The target is an acylphosphatase from Chloroflexota, a small enzyme that hydrolyzes acyl phosphates. The site takes in a glycine-rich loop, the helix that follows it, and a neighboring loop and strands.

Target sequence: MTKSQLEKRLHATVEGQVQGVGFRYFVLEAAQALNLVGWVRNTYRGEVELVAEGAQEQLDRLLRLVQRGPSMSYVANVRVSWEEPTGDYDRFQVVASL

The starting binder is an antibody Fv: VH: QVQLQESGPGLVKPSETLSLTCTVSGGSISGSAYNYGWIRQPPGKGLEWIGSIEDDGSTNYNPSLKSRVTISVDTSKNQFSLKMNSMTAADTAVYYCARVDFEVRIRGDGLLYKPRHYWGQGTLVTVSS VL: QSALTQPPSVSGAPGQRVAISCTGSSANIGILGNVHWYQQLPRTAPKLLIYGNSNRPSGVPDRFSGSQSGTSASLVITGLQPEDEADYFCQSYDLSSKVKVFGTGTKVTVL

Predicted starting complex, target first:
Amino acid sequence: MTKSQLEKRLHATVEGQVQGVGFRYFVLEAAQALNLVGWVRNTYRGEVELVAEGAQEQLDRLLRLVQRGPSMSYVANVRVSWEEPTGDYDRFQVVASL
Amino acid sequence: QVQLQESGPGLVKPSETLSLTCTVSGGSISGSAYNYGWIRQPPGKGLEWIGSIEDDGSTNYNPSLKSRVTISVDTSKNQFSLKMNSMTAADTAVYYCARVDFEVRIRGDGLLYKPRHYWGQGTLVTVSS
Amino acid sequence: QSALTQPPSVSGAPGQRVAISCTGSSANIGILGNVHWYQQLPRTAPKLLIYGNSNRPSGVPDRFSGSQSGTSASLVITGLQPEDEADYFCQSYDLSSKVKVFGTGTKVTVL
């Protein structure tokens, strides 16, 4: 459990060479270490899409990691939306592609 | 010790469909960060990426080949496959299957990220006229 | 679809330094590229030698190094050894065509 009094929701879509490079699992490991909940997936457009909920400071750290990405990736762009948390998640998971 | 082995015909007639299978062996492969791909190399020439498929079924194909290429996985047989329609002499090449695993772990205040590449021995496919 | 350009061959005596250039464009290497290098020994499959411009996988000697600047990348082999005689390919991602592109390949000959 985090000690944060406020939670936020990060919705990010990552463009570039981001599929086939372990990006989803890079996000999974980072999010779990940051005590964030939500999900990450590949999209049919070749993107990686994620949603994370938790403390703002930890979400900012996740976003910085996502903007860099793993060494086999190339992050061309990250589209970001900050949203109201839903409270729907109890863990962080890699989910099916869409 | 993960090993990959291509299988399929070495000779294909023009206009026919190439079907290759790659069998993965060498113990249980755990984890979900798989990327399986096909690359070809015309004799004496460079490499050309054909396409790949990930553990979740996501495919990415070379746009110049996309209209005639299908890559699929059979997880129950530990195999993945390439189908390429409408073969011509220009498609004569050594075809390699490949797999990339990713080890991702938390270490101190950072992330450890290590790719591991596995390639088959390659199989020559000749398109005879 | 354009390949990345490499010299067809380079050579050096044992112990010498050789450099292999890999020239692309603003659509691939020039966008903060993550250039990878593969070594292909005679009659074998390629293996990953350098990833993400300069990272060496386990088992790759530190005499192999990579760098990227502008629209070009370079693989340097110092202390050239007879076993380094092989074909070397760079690889990048072309954002405009959304395809992995390989270099034309460079044959390294050890004299």
């Amino acid at each position: 459990m985090t000690k944060s009094q406020l939670e936020k929701r990060l919705h990010a879509t990552v463009e570039g060479q981001v599929q086939g490079v372990g990006f989803r699992y890079f996000v999974l490991e980072a999010a779990q270490a940051l005590n964030l909940v939500g999900w990450v997936r590949n999209t049919y457009r070749g993107e990686v899409e994620l949603v994370a909920e938790g403390a703002q400071e930890q979400l900012d750290r996740l976003l910085r990691l996502v903007q860099r990405g793993p060494s086999m990736s190339y992050v061309a762009n990250v589209r970001v939306s900050w949203e109201e948390p839903t409270g729907d998640y109890d863990r962080f998971q890699v989910v099916a592609s869409l | 010790q993960v090993q990959l082995q291509e299988s399929g015909p070495g000779l294909v007639k023009p206009s026919e469909t190439l079907s290759l299978t790659c069998t993965v062996s060498g113990g249980s492969i755990s984890g979900s960060a798989y990327n399986y791909g096909w690359i070809r190399q015309p004799p004496g020439k460079g490499l050309e990426w054909i396409g790949s498929i990930e553990d979740d079924g996501s495919t990415n194909y070379n746009p110049s080949l996309k209209s005639r290429v299908t890559i699929s996985v059979d997880t129950s047989k530990n195999q993945f496959s390439l189908k390429m329609n409408s073969m011509t002499a220009a498609d004569t090449a050594v075809y390699y299957c490949a797999r990339v695993d990713f080890e991702v772990r938390i270490r101190g205040d950072g992330l450890l990220y290590k790719p591991r590449h596995y390639w088959g021995q390659g199989t020559l496919v000749t398109v005879s006229s | 679809q354009s390949a990345l350009t490499q010299p067809p061959s380079v050579s050096g005596a044992p112990g010498q330094r050789v450099a292999i250039s890999c020239t692309g464009s603003s659509a691939n290497i020039g966008i903060l590229g993550n250039v990878h290098w593969y070594q292909q020994l005679p009659r074998t499959a390629p293996k990953l030698l350098i990833y993400g411009n300069s990272n060496r996988p386990s088992g790759v000697p530190d005499r192999f190094s990579g760098s990227q600047s502008g629209t070009s990348a370079s693989l340097v082999i110092t202390g050239l050894q007879p076993e380094d005689e092989a074909d070397y390919f760079c690889q990048s991602y072309d954002l405009s065509s959304k395809v992995k592109v390989f270099g034309t390949g460079t044959k390294v000959t050890v004299l």

Every structure and binding outcome here is computed, not measured. Numbering is sequential along each chain. Binder residues carry HC (heavy chain) or LC (light chain), and unlabeled residues are the target's.

At the outset, acidic residues in CDR-H2 meet R24 and N42, while CDR-H3 lies across G20 to G22 and along the helix. The light chain covers S71 to A76. Each variant is built on the best design so far and compared with it.

Per the model, HC Y113L + LC L32I probably impairs recognition of the target. HC Y113, in CDR-H3, hydrogen bonds to the V21 backbone and packs against P70, S71 and M72. Leucine gives all that up for contact with F26, although LC I32 in CDR-L1 sits more snugly on Y74. I suspect the lost tyrosine, but the pair cannot settle that, and we keep neither mutation.

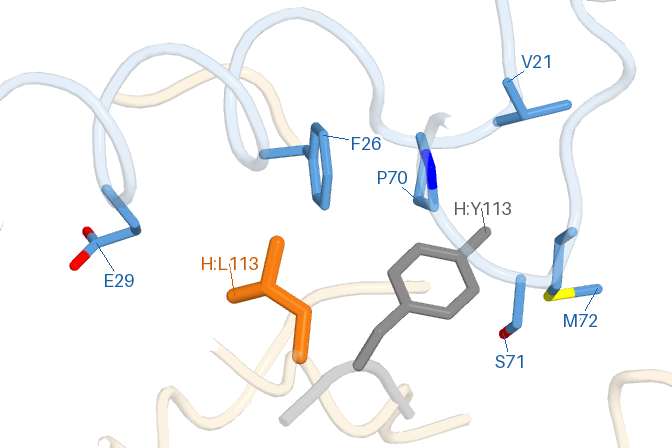
HC Y113L near V21, F26 and P70 to M72, with the old side chain gray, the new one orange and target residues blue. Here and below, any dashes link polar atoms that lie close in one sampled model; the description keeps to bonds found in a majority of the models.

If the binder takes on LC L32W, its engagement with the target will likely be enhanced. Leucine only grazes Y74, whereas the broad indole spreads over Y74, V75 and A76, and LC N34 gains a backbone hydrogen bond with Y74. That coverage seems to outweigh the contacts lost by LC I31 and LC L95. This becomes the best design so far.

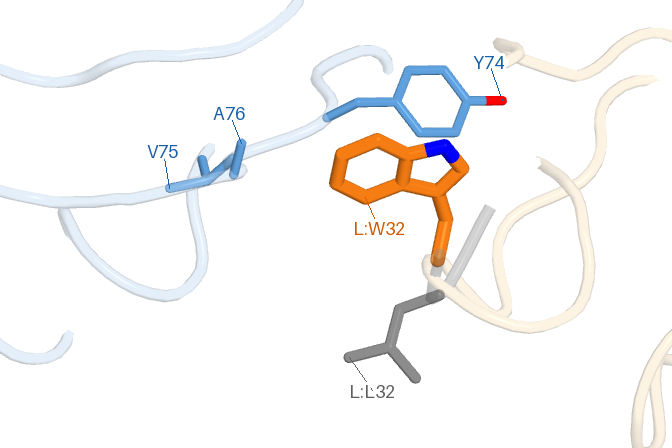
LC L32W beside Y74, V75 and A76.

When introduced into this binder, HC S32I + HC L111M has little effect on predicted binding. HC I32 in CDR-H1 rests on Y25 as serine did, and HC M111 in CDR-H3 keeps F26 while trading E29 for A30. Hydrogen bonds from HC N35 and HC D55 drop out, perhaps offsetting any hydrophobic gain. We leave the pair behind.

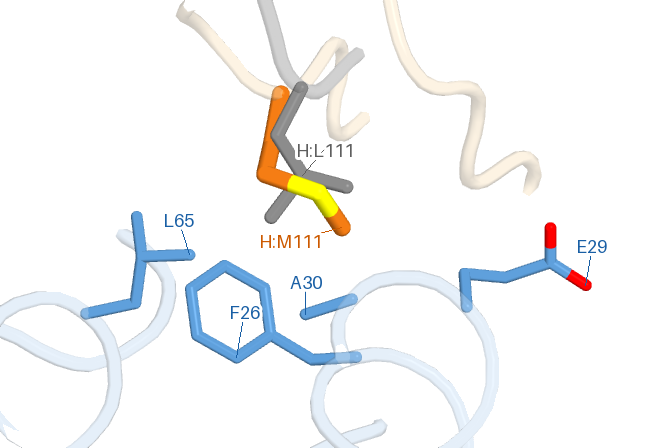
HC L111M among F26, E29, A30 and L65.

The model suggests that HC I106F + LC V99N improves recognition. In CDR-H3, HC I106 touches E29 and A33, and phenylalanine retains only A33. LC position 99, in CDR-L3, has no persistent target contact with either side chain. The contacts do not explain the gain, and both mutations go forward together.

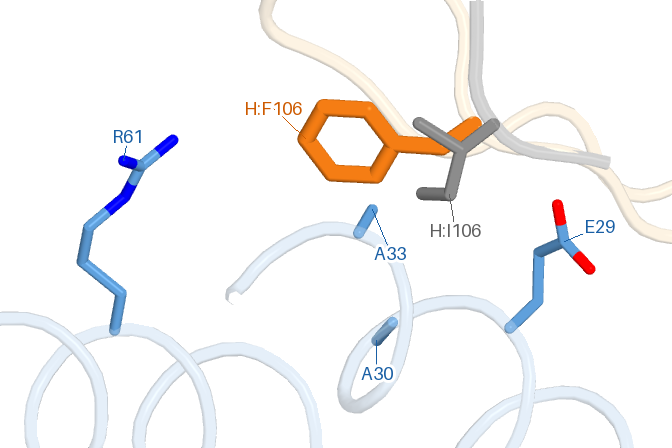
HC I106F near E29, A30, A33 and R61.

With HC S58T, engagement will likely be preserved. Threonine keeps the hydroxyl, so this CDR-H2 position still hydrogen bonds to N42 and packs against it. The extra methyl finds no new partner, and serine stays.

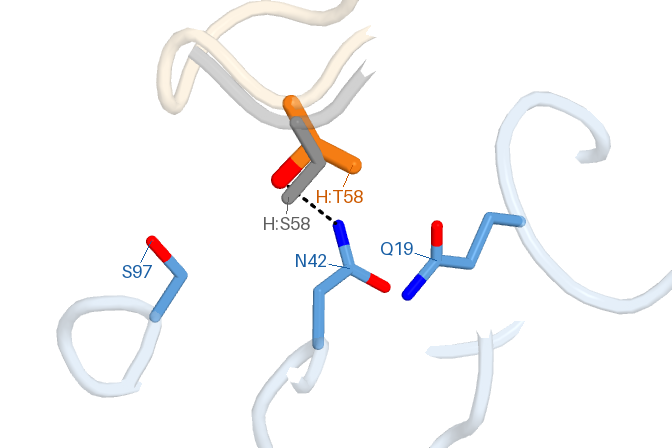
HC S58T with Q19, N42 and the target's S97.

Introducing LC S97L leaves predicted binding about the same. Neither side chain at this CDR-L3 position makes lasting contact with the target, so the leucine presumably has nothing to bury itself against. It is not retained.

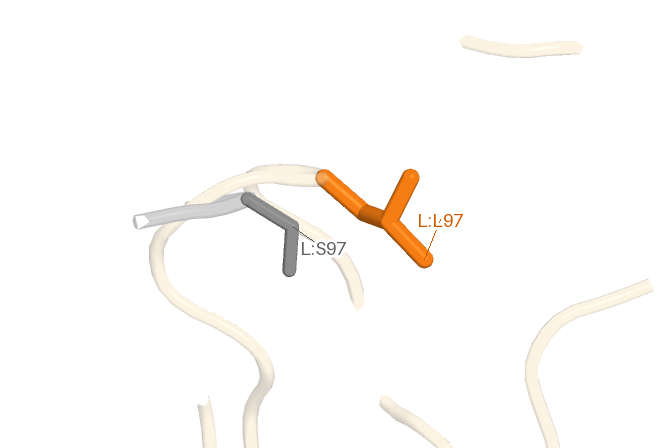
LC S97L, with no target residue close enough to be drawn.

According to the model, HC F102I + LC W32I probably weakens recognition. The ring of HC F102, in CDR-H3, lies over G20, V21 and G22, where the glycines leave the backbone accessible to a flat side chain. Isoleucine loses G20, while LC I32 keeps Y74 but gives up V75 and A76. Either loss could be responsible, and both aromatics stay.

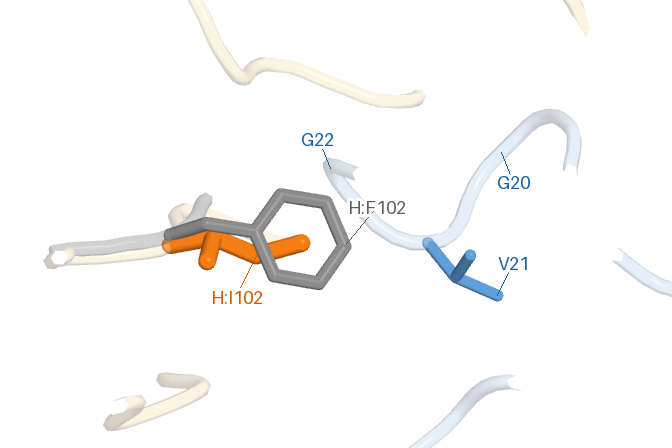
HC F102I over G20, V21 and G22.

If the binder takes on HC Y113M, engagement will likely be severely impaired. Methionine settles against Y25 and F26, abandoning the V21 hydrogen bond and the packing on P70 to M72. With the position now changed alone, I infer that greasy bulk cannot replace a ring and hydroxyl that bridge these loops. We keep the tyrosine.

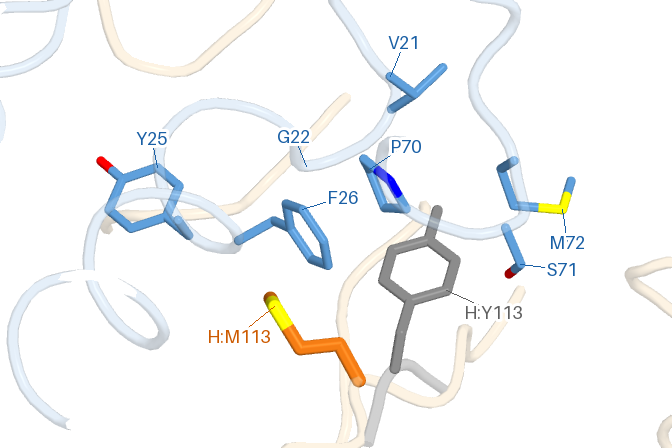
HC Y113M amid V21, G22, Y25, F26 and P70 to M72.

HC A33T makes little difference to predicted binding. Alanine and threonine both pack on Y25 from CDR-H1, and HC E54 slips off Q19. There appears to be room for a slightly larger side chain but no reward for it, so alanine stays.

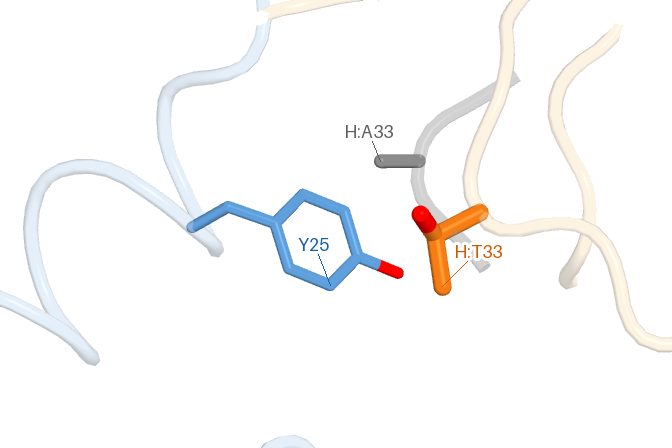
HC A33T next to Y25.

Per the model, HC E54Q + HC R105Y probably impairs recognition. Glutamine preserves the CDR-H2 glutamate's contacts with Q19, G20 and N42, but the salt bridge to R24 becomes a neutral hydrogen bond. HC position 105, in CDR-H3, merely brushes E29 before and after. Each mutation removes a charge near an opposite one on the target, so either might contribute, and we drop both.

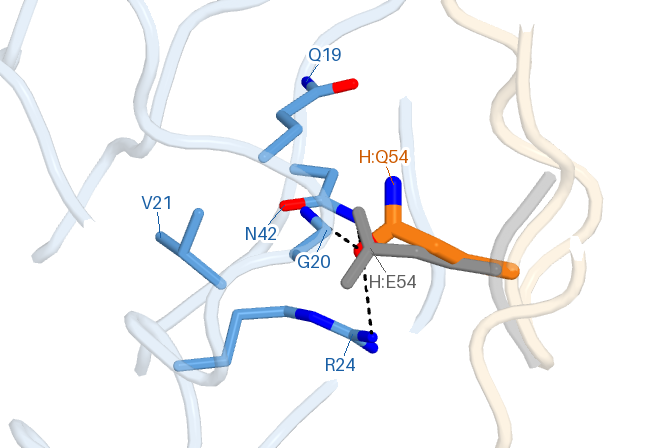
HC E54Q with Q19, G20, V21, R24 and N42.

With HC Y113I, engagement will likely be far weaker. Like leucine, isoleucine reaches F26 and loses the tyrosine's hold on V21 and P70 to M72. The whole pose shifts, and new CDR-H2 hydrogen bonds to the G20 and V21 backbone apparently cannot compensate. The tyrosine remains.

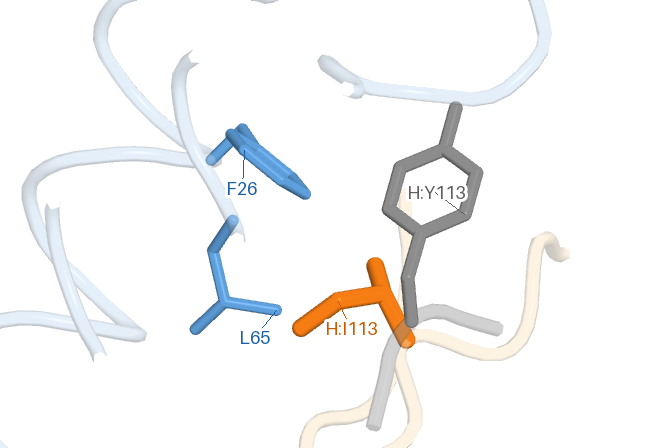
HC Y113I near F26 and L65, with the old binder laid onto the new pose.

When introduced, HC F102Y + LC Y93G sharply reduces predicted binding. HC Y102 exchanges packing on G20 for a hydrogen bond to its backbone. In CDR-L3, glycine removes the ring that lay against Q17 and Y74, and LC W32 leaves V75 and A76 and picks up Q17. The missing ring is my main suspect, though neither mutation is tested alone. Both are discarded.

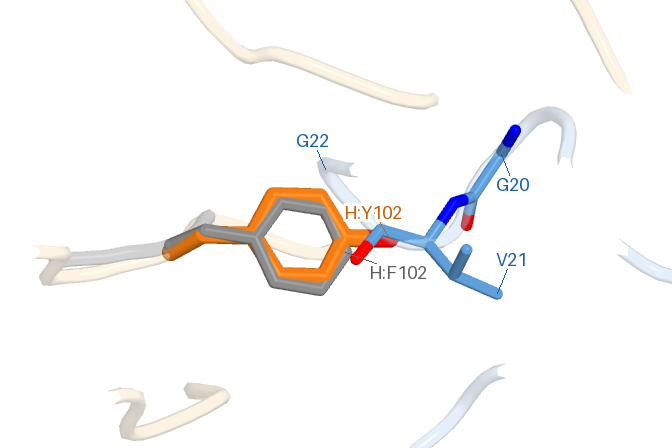
HC F102Y over G20, V21 and G22.

The model suggests that HC D56Q weakens recognition. This CDR-H2 aspartate forms a salt bridge with R24 and a hydrogen bond with N42, packing against both. The longer, neutral glutamine instead meets the target's V95, A96 and S97. Those contacts seem a poor substitute for a short acid beside the arginine, so aspartate stays.

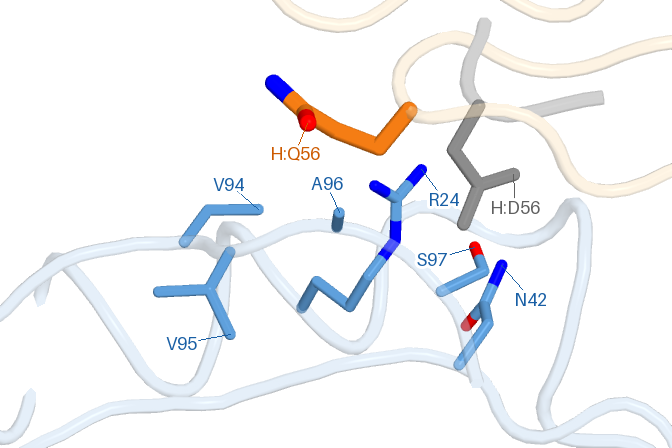
HC D56Q with R24, N42 and the target's V94 to S97.

If the binder takes on LC I31G, engagement will likely be enhanced. The CDR-L1 isoleucine no longer has a stable target contact, and glycine only skims Y74. Around it, LC N34 gains packing on S71 and LC L95 on Y74 and A76, while LC W32 lets go of V75 and A76 and the LC N34 bond to Y74 disappears. Glycine may let the loops settle more comfortably. This is now the best design so far.

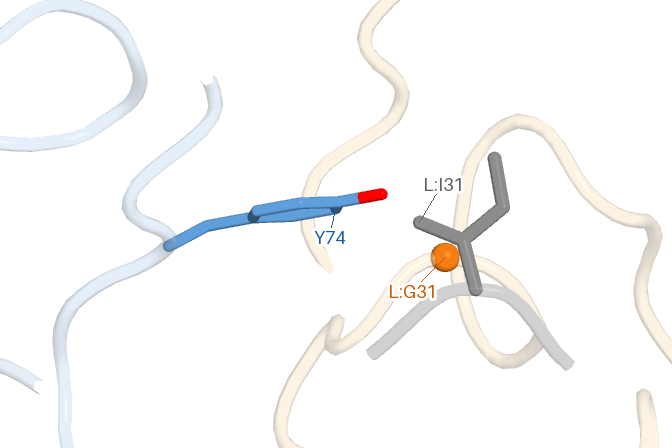
LC I31G beside Y74.

Introducing HC Y36L + HC E54D improves predicted binding. HC position 36, in CDR-H1, stays clear of the target. The shorter aspartate gives up packing on Q19 and G20 but keeps the R24 salt bridge and the hydrogen bonds to G20 and N42. HC A33 gains a backbone hydrogen bond with Y25 as HC N35 loses its bond to G20. A subtle reseating is plausible, but the credit cannot be divided, and both mutations go forward.

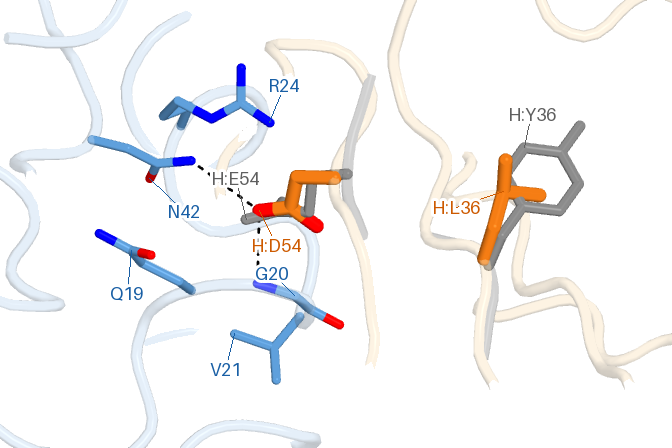
HC E54D and HC Y36L, with Q19, G20, V21, R24 and N42.

Per the model, HC D54S + HC F106N probably leaves recognition intact. Serine loses the salt bridge and hydrogen bonds, making only glancing contact with G20, R24 and N42, while asparagine still packs on A33. HC D55 and HC D56 may supply enough charge, which cautions against blaming the earlier HC E54Q result on neutralization alone. We do not adopt the pair.

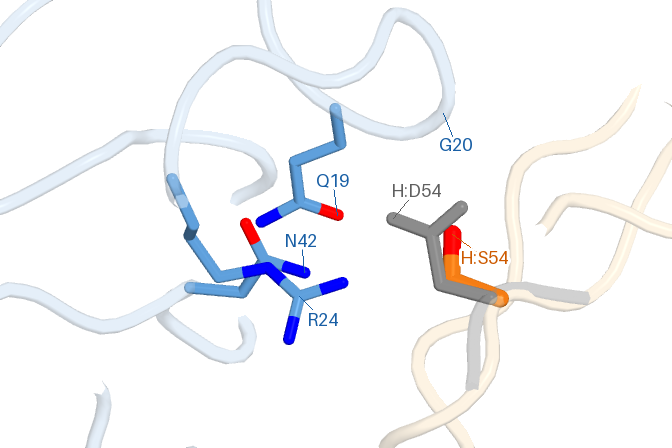
HC D54S near Q19, G20, R24 and N42.

With LC L95Y, engagement will likely be preserved. In CDR-L3, tyrosine keeps the leucine's contact with A76 but loses Y74, while LC K100 gains Q17. It looks like an even trade, and leucine stays.

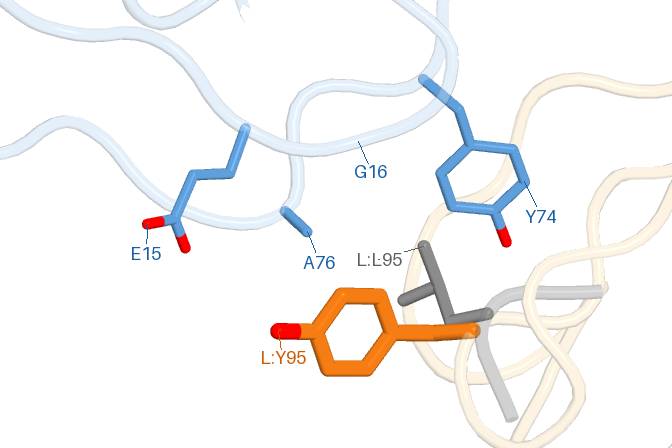
LC L95Y near E15, G16, Y74 and A76.

The best design overall carries HC Y36L + HC E54D + HC I106F and LC I31G + LC L32W + LC V99N. It is predicted to bind far better than the start, and its interface is modeled with confidence.

Final sequence: VH: QVQLQESGPGLVKPSETLSLTCTVSGGSISGSAYNLGWIRQPPGKGLEWIGSIDDDGSTNYNPSLKSRVTISVDTSKNQFSLKMNSMTAADTAVYYCARVDFEVRFRGDGLLYKPRHYWGQGTLVTVSS VL: QSALTQPPSVSGAPGQRVAISCTGSSANIGGWGNVHWYQQLPRTAPKLLIYGNSNRPSGVPDRFSGSQSGTSASLVITGLQPEDEADYFCQSYDLSSKNKVFGTGTKVTVL

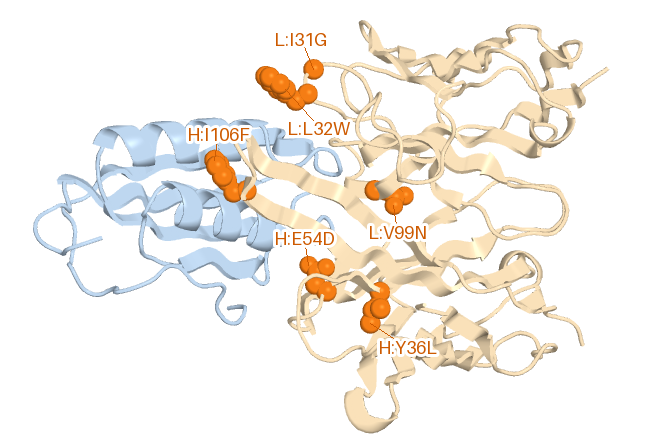
The final complex, target pale blue and binder pale orange, with side chains that differ from the start as orange spheres.

Above all, the predictions favor tyrosine at HC 113, hydrogen bonding to the V21 backbone and packing on P70 to M72. Every aliphatic replacement tried fares worse. They also favor acidic CDR-H2 residues facing R24 and N42, most clearly HC D56, where glutamine is costly. Aspartate is retained at HC 54, though its charge appears dispensable in at least one pairing.

The rings of HC F102 over the glycine-rich loop and LC Y93 against Q17 and Y74 look worth keeping, on evidence from paired mutations only. In CDR-L1, the predictions favor glycine at LC 31 and tryptophan at LC 32, although the tryptophan is no longer a main contact in the final model. Along the helix, HC V104 and HC L111 provide hydrophobic cover for F26. Extra bulk at HC 33, HC 58, LC 95 or LC 97 brings no predicted benefit, and the changes most worth avoiding are those that strip away the central aromatic contacts or the HC D56 salt bridge.